Client: A lone phenylalanine is the only aromatic residue at this site on the target, bacterial 4-carboxymuconolactone decarboxylase.

The target sequence is MSEQDRERGKARRTEVMGEPFVERAMRDLDGFSRPLQDWLNEHAWGSTWQRGGIDLKTRSLCTCAMLAALGRSTELKGHVRGALNNGATLVEIREVLLHSALYAGAPAAVEAFRSAREVIAELGLELPDDAS

My starting minibinder is MEEQRRKLRRLIRKLEALLRNPGITPSARRTVERMIRSIQNFLNAYAGDDSEEASDIAHWLNHYLHRQTRRMFPEDLGLTAEELERRFGNPDAD

Modelled complex:
């Protein structure tokens, strides 16, 4: 394992998810939690998130679809914010979550829409119209 | 949290200045007005909330909207690329 990969991963995580998110994730770590955060920085953010085969926006939208399918609402909310940071529009996020209903089922999509609506409200953003 | 609210209010003033720029296109004007409303919605919803969570959201919104503004075409705002970068390139500037 590389300390360099861990530091690069933390930097990318900050770029995608935002500095307060990373600071809170890394604050007050104990012996039980620290290995998970080191692993995330090194193996998630220091691996595929470093690859250039798709841009960060596309990778974030894919992540939103997967988290919606897995029913991971807390993580989905974080990655909706990340997708916005990477240049995704609310329309693009809506379409990705809607498309997920075809493969993951309507209950997962309903939950994902609820989670995204919560993020929109928390951030004070205006909802897109239907034609958007 | 008071520091983050000050930064958001400064961002409103910067965005309002864009609305007064004679070169702004109607589409860019709509976008900037939406950004201002988003900040106002946040400040109203979190009035008096000094939690760390509210502070983190305020920080995120400030950076997000600076970035969104920098992604606009400068000519649609009636600016040069240098002017746009100077005004919106550092979300943490006082």
């Amino acid at each position: 394992m590389s300390e360099q990969d861990r530091e690069r991963g933390k930097a990318r995580r900050t770029e995608v998810m935002g500095e307060p998110f990373v600071e809170r994730a890394m604050r007050d770590l104990d012996g039980f939690s620290r290995p998970l955060q080191d692993w995330l920085n090194e193996h998630a953010w220091g691996s595929t998130w470093q690859r250039g085969g798709i841009d960060l926006k596309t990778r974030s939208l894919c992540t939103c679809a997967m988290l919606a399918a897995l029913g991971r609402s807390t993580e989905l909310k974080g990655h909706v914010r990340g997708a916005l940071n990477n240049g995704a529009t609310l329309v693009e996020i809506r379409e990705v979550l809607l498309h997920s209903a075809l493969y993951a089922g309507a209950p997962a999509a309903v939950e994902a829409f609820r989670s995204a609506r919560e993020v929109i409200a928390e951030l004070g953003l205006e909802l897109p119209d239907d034609a958007s | 949290m008071e520091e983050q609210r000050r930064k958001l209010r400064r961002l409103i003033r910067k965005l309002e200045a864009l609305l007064r720029n004679p070169g702004i296109t109607p589409s860019a004007r709509r976008t900037v007005e939406r950004m201002i409303r988003s900040i106002q919605n946040f400040l109203n919803a979190y009035a008096g909330d000094d939690s760390e969570e509210a502070s983190d959201i305020a920080h995120w919104l400030n950076h997000y909207l600076h970035r969104q503004t920098r992604r606009m075409f400068p000519e649609d705002l009636g600016l040069t690329a240098e002017e746009l970068e100077r005004r919106f390139g550092n979300p943490d500037a006082d």

How do they meet?

Consultant: Binder helix 2 lies along the target's Gly124 to Glu126 loop, while helix 3 spans the surface between target Pro20, Asn85 and Leu123. The structures are computed rather than measured, so read every effect on binding as a prediction.

Client: What does W60A do in helix 3?

Consultant: The modelled interface deteriorates. Binder Trp60 rests against target Arg81, Leu84, Asn85 and Leu123 and hydrogen-bonds to Asn85. Alanine probably leaves that space unfilled, and the model cannot place the binder reliably.

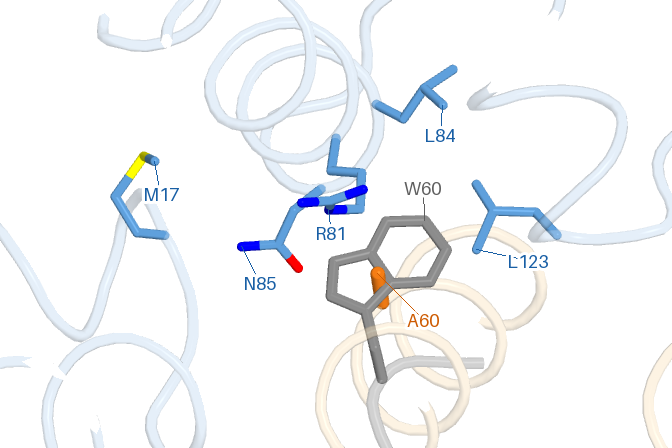
W60A near target Arg81, Leu84, Asn85 and Leu123, with the old side chain gray, the new one orange and target residues blue. Dashes in these pictures mark polar contacts in a single prediction; some don't hold up in repeat predictions, and the text doesn't count them.

Client: And R67K, further along that helix?

Consultant: It scores far above the start and becomes the parent sequence. Lysine keeps arginine's hydrogen bond to target Asn85. Binder Trp60 lets go of Asn85, but binder Tyr64 now touches it and Arg71 reaches target Asn86. The smaller charged group may let its neighbours settle differently.

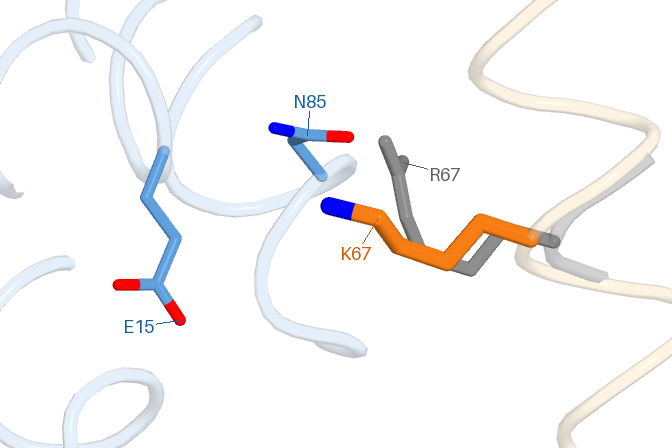
R67K beside target Glu15 and Asn85.

Client: What about D56L/R71I?

Consultant: This design underperforms badly in silico. Leucine touches target Pro20, Phe21 and Arg24 but cannot keep aspartate's salt bridge to Arg24. Isoleucine gives up arginine's hydrogen bond to the target Asn85 backbone and its contact with Asn86. Either substitution could be responsible.

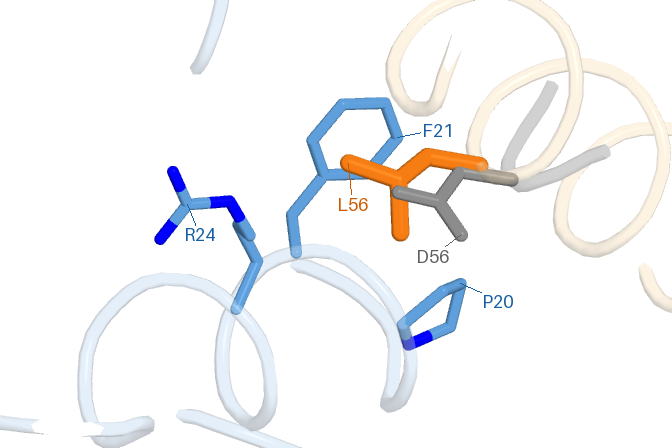
D56L with target Pro20, Phe21 and Arg24.

Client: How does R37P/K67G fare?

Consultant: It is far less likely to bind, by the model, and has no dependable bound arrangement. In the parent sequence, Arg37 forms a salt bridge with target Glu126 and Lys67 hydrogen-bonds to target Asn85. Both side chains go, and proline and glycine also tend to destabilize helices, so the causes cannot be separated.

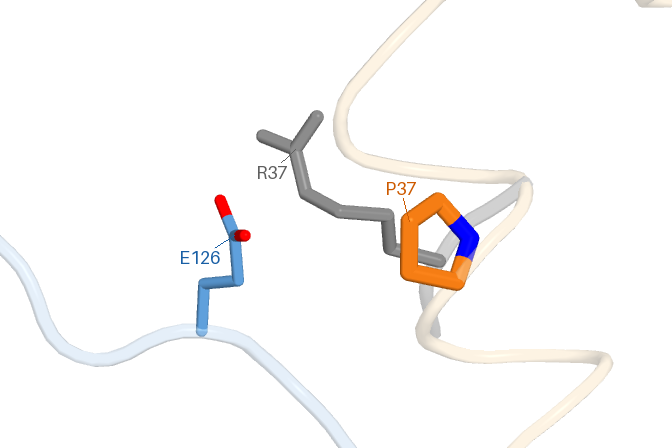
R37P beside target Glu126.

Client: What happens with W60I?

Consultant: The modelled interface deteriorates sharply. Isoleucine still meets target Arg81 and Leu123 but misses Leu84. Despite gains elsewhere, binder Tyr64, Lys67 and Arg71 lose interactions with target Asn85. A short, branched side chain seems a poor replacement for a flat ring.

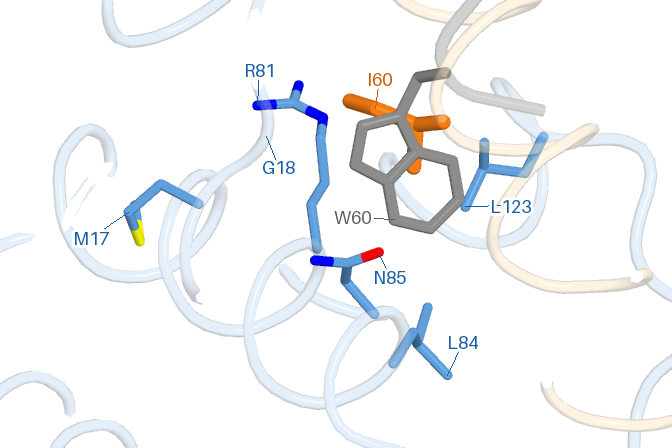
W60I among target Arg81, Leu84, Asn85 and Leu123.

Client: And W60F?

Consultant: It outperforms the parent sequence by a wide margin in silico and takes its place. Phenylalanine keeps target Arg81 and Leu123, leaves Leu84, and adds Gly18, Phe21 and Asn85. Binder Asp56 also reaches target Phe21, and binder Leu61 meets target Leu123. The smaller nonpolar ring apparently fits this pocket better than tryptophan.

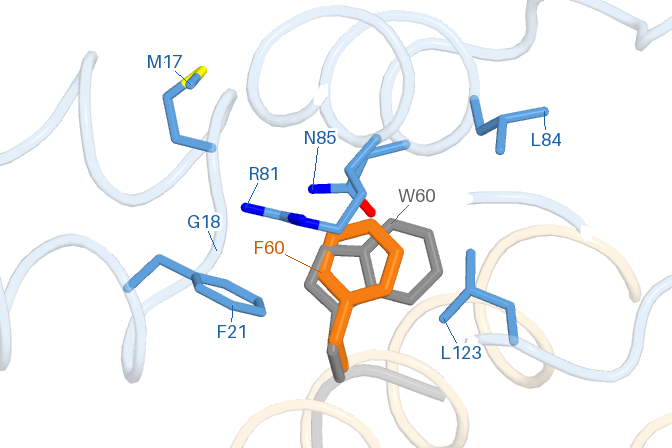
W60F among target Gly18, Phe21, Arg81, Asn85 and Leu123.

Client: What does S38N do in helix 2?

Consultant: It scores far below the parent sequence. Serine hydrogen-bonds to the target Gly124 backbone and touches Leu125. Asparagine bonds to the backbones of target Leu123 and Gly124, but the Leu125 contact goes, binder Asn41 loses its hold on Gly124, and binder Arg37 no longer lies against target Glu126. Those losses may outweigh the new bonding.

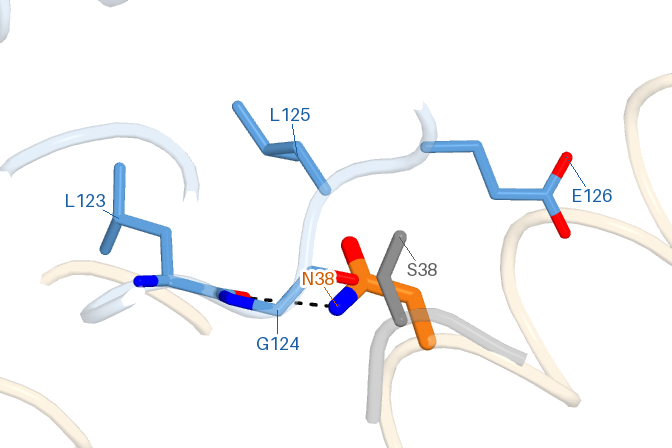
S38N along target Leu123, Gly124, Leu125 and Glu126.

Client: How about D56G?

Consultant: Binding becomes much less likely, by the model. Aspartate sits against target Pro20 and Phe21 and pairs with Arg24, whereas glycine only grazes Pro20. Binder Phe60 loses target Phe21 too. The missing charge and a more flexible helix could both contribute.

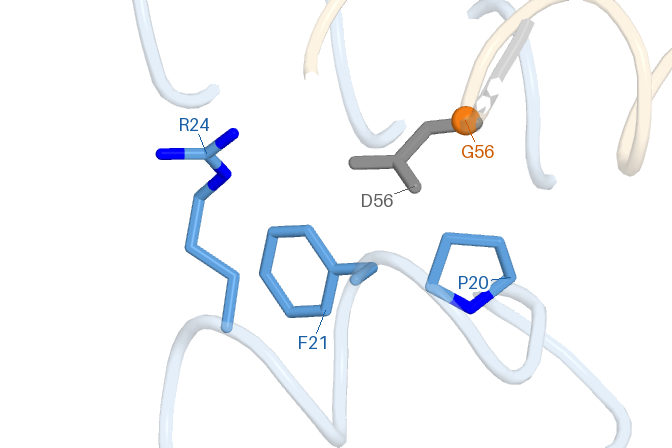
D56G facing target Pro20, Phe21 and Arg24.

Client: And R71Y?

Consultant: That design underperforms heavily in silico. Arginine hydrogen-bonds to the target Asn85 backbone and lies against Asn86 and Gly87, while tyrosine finds no lasting contact. Binder Asp56 and Phe60 also lose target Phe21. A rigid ring probably cannot reach the backbone as a long, flexible donor does.

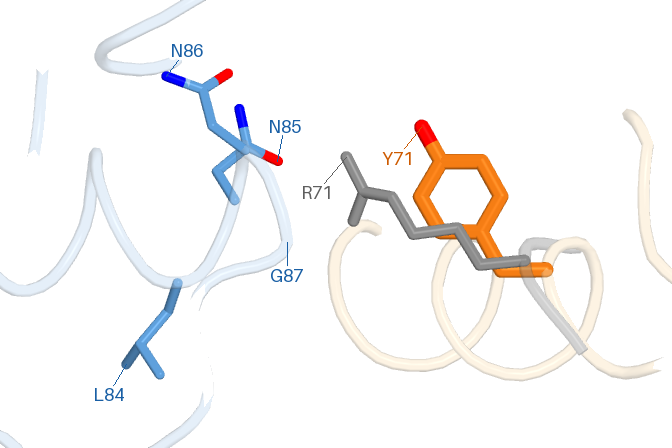
R71Y near target Asn85, Asn86 and Gly87.

Client: What comes of D56E?

Consultant: The modelled interface deteriorates. Glutamate preserves the contact with target Pro20 and the salt bridge to Arg24, but neither it nor binder Phe60 touches target Phe21. With the charge unchanged, the extra length is the likely problem.

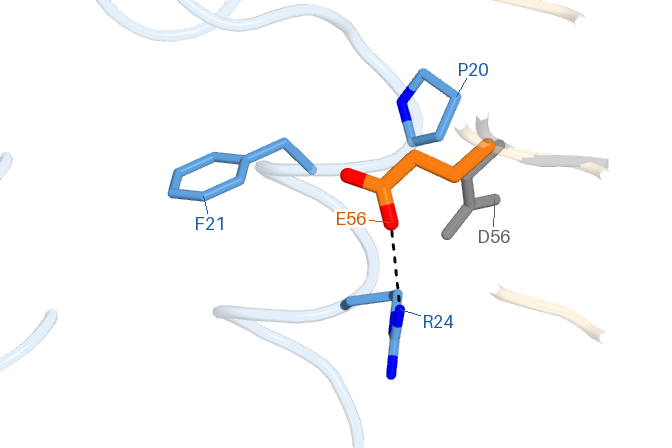
D56E beside target Pro20, Phe21 and Arg24.

Client: How does R37N/R71N compare?

Consultant: It scores far below the parent sequence. Binder Asn37 merely brushes target Gly124 and Glu126, without arginine's salt bridge, and binder Asn71 loses the hold on target Asn85 to Gly87. Asparagine may be too short at both positions, though each one's share is unknown.

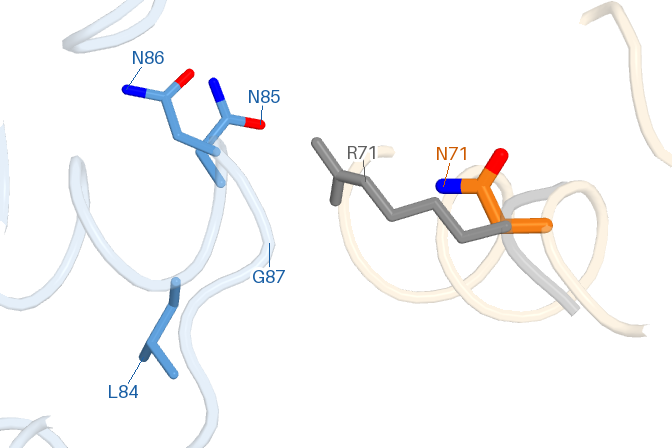
R71N near target Asn85, Asn86 and Gly87.

Client: What about H59Y?

Consultant: By the model, it is less likely to bind. Tyrosine keeps histidine's contact with target Pro20 and adds a hydrogen bond to Glu19. However, binder Asp56 and Phe60 lose target Phe21, and binder Arg71 loses target Asn86, suggesting that the larger ring disturbs how the helix sits.

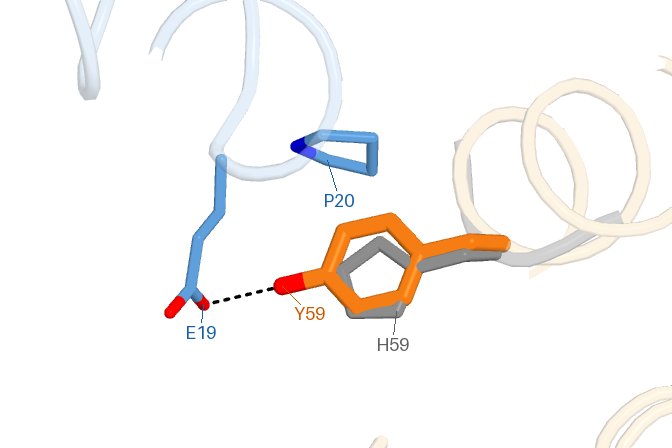
H59Y beside target Glu19 and Pro20.

Client: And H59K/F60H?

Consultant: The pair underperforms in silico. Lysine still touches target Pro20 but brings a positive charge near target Arg27. Histidine retains phenylalanine's contacts with target Arg81 and Leu123 while losing Gly18, Phe21 and Asn85. Repulsion, the more polar ring, or both may be responsible.

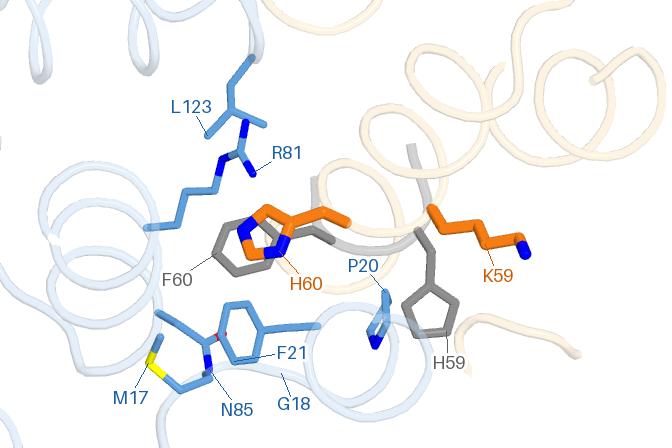
H59K/F60H with target Pro20, Phe21, Arg81 and Leu123.

Client: What does R34V/F60R give?

Consultant: The modelled interface deteriorates severely, leaving the binder's placement uncertain. Binder Arg34 only skims target Glu126, whereas binder Phe60 fills the pocket. Putting a positive charge there, beside target Arg81, is the likelier cause, but this design does not isolate it.

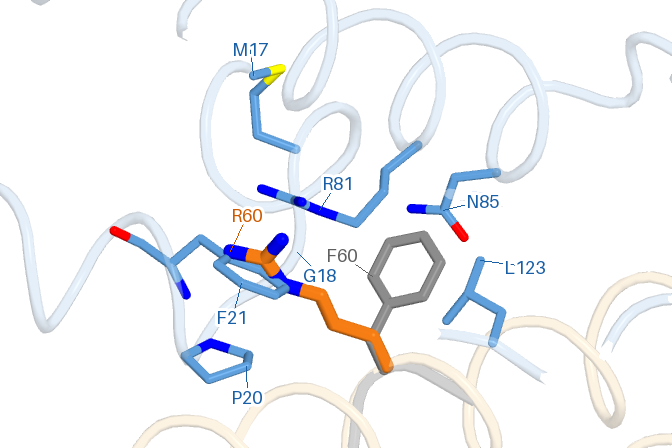
F60R laid onto the parent sequence's pose, among target Phe21, Arg81, Asn85 and Leu123.

Client: How about I57L/Y64M?

Consultant: This design scores above the parent sequence and replaces it. Leucine touches target Glu122 and methionine touches target Leu84, just as their predecessors do. The gains lie in helix 2, where binder Phe42 meets target Leu123 and binder Tyr46 hydrogen-bonds to the target Glu122 backbone. The helices may settle more snugly, though neither substitution can be credited alone.

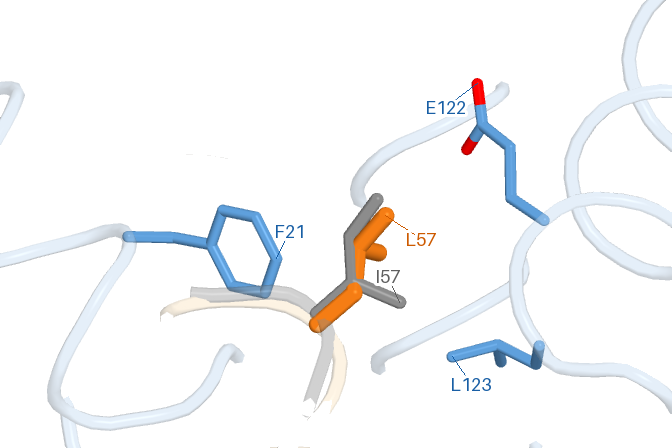
I57L near target Phe21, Glu122 and Leu123.

Client: What does S38N do in this parent sequence?

Consultant: It scores about level and is not kept. Serine here only touches target Leu125, and asparagine keeps that contact while adding a hydrogen bond to the Glu126 backbone. Its neighbours lose nothing this time, which may explain why the same substitution fares differently.

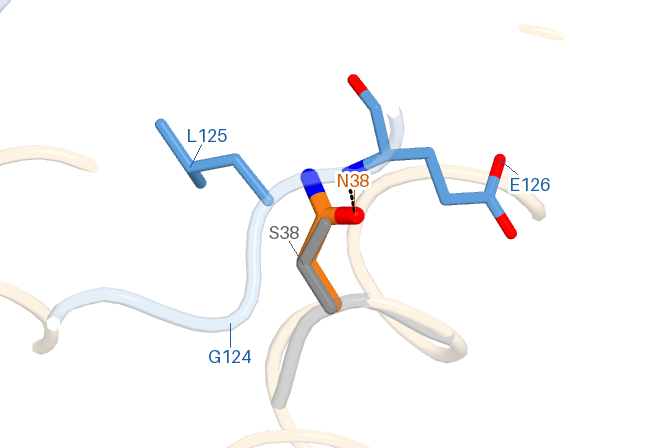
S38N beside target Gly124, Leu125 and Glu126.

Client: And E83D in helix 4?

Consultant: The modelled interface is essentially unchanged, and the parent sequence stays. Neither acidic side chain makes sustained contact with the target, so shortening it presumably matters little.

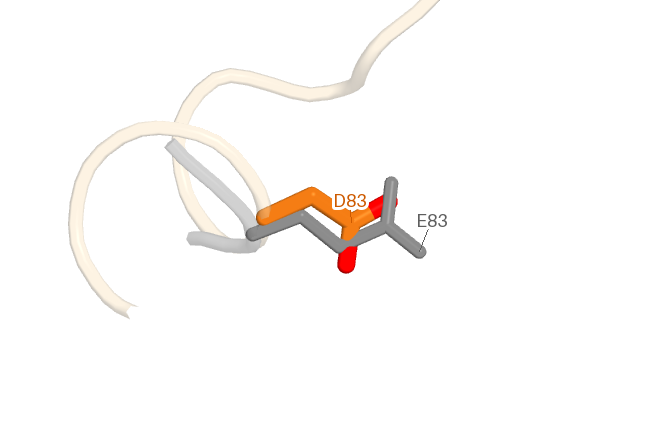
E83D, with no target residue close enough to be drawn.

Client: What about M64R?

Consultant: It is much less likely to bind, by the model. Arginine, like methionine, touches target Leu84, but binder Tyr46 loses its hydrogen bond to target Glu122 and binder Arg71 loses target Gly87. A charged group may sit poorly against that nonpolar leucine.

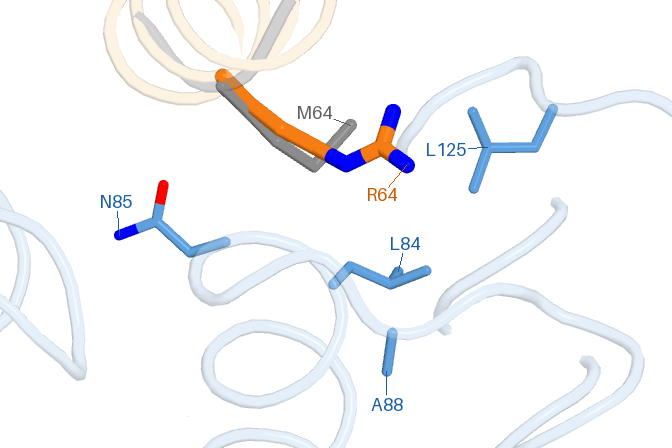
M64R near target Leu84, Asn85, Ala88 and Leu125.

Client: Which design is best overall?

Consultant: The one carrying I57L/W60F/Y64M/R67K, which scores far above the start and has a confidently predicted interface.

Its sequence is MEEQRRKLRRLIRKLEALLRNPGITPSARRTVERMIRSIQNFLNAYAGDDSEEASDLAHFLNHMLHKQTRRMFPEDLGLTAEELERRFGNPDAD

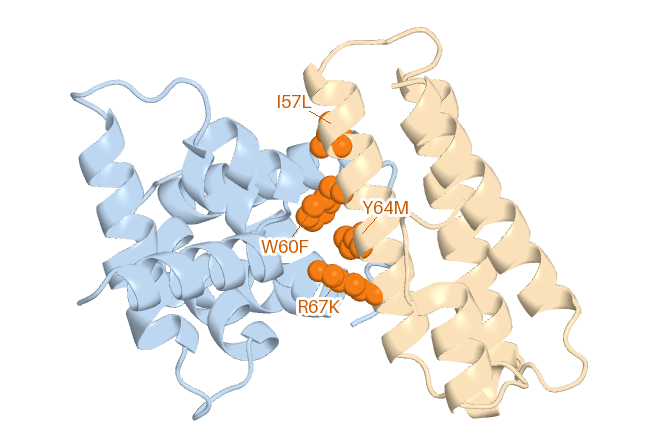
The whole final complex, with the target pale blue, the binder pale orange and side chains that differ from the start as orange spheres.

Client: So what does this target want from a binder?

Consultant: The predictions favor phenylalanine at binder position 60, nestled among target Gly18, Phe21, Arg81, Asn85 and Leu123. On one side, they favor a short acid, Asp56, paired with target Arg24, and histidine over tyrosine at 59 against target Pro20. On the other, they favor flexible donors, Lys67 for target Asn85 and Arg71 for its backbone. Binder Leu57 and Met64 do well together as nonpolar neighbours of the central ring. In helix 2, the best design keeps Arg37 paired with target Glu126 and Asn41 bonded to target Gly124, with serine the safer choice at 38.

The predictions argue against alanine or isoleucine at binder position 60, glycine or a longer acid at 56, arginine at 64, and replacing Arg71. Polar residues at 60 and helix breakers at 37 and 67 also look risky, although that evidence comes from paired substitutions. An added hydrogen bond brings no predicted benefit here when neighbouring contacts are lost along with it.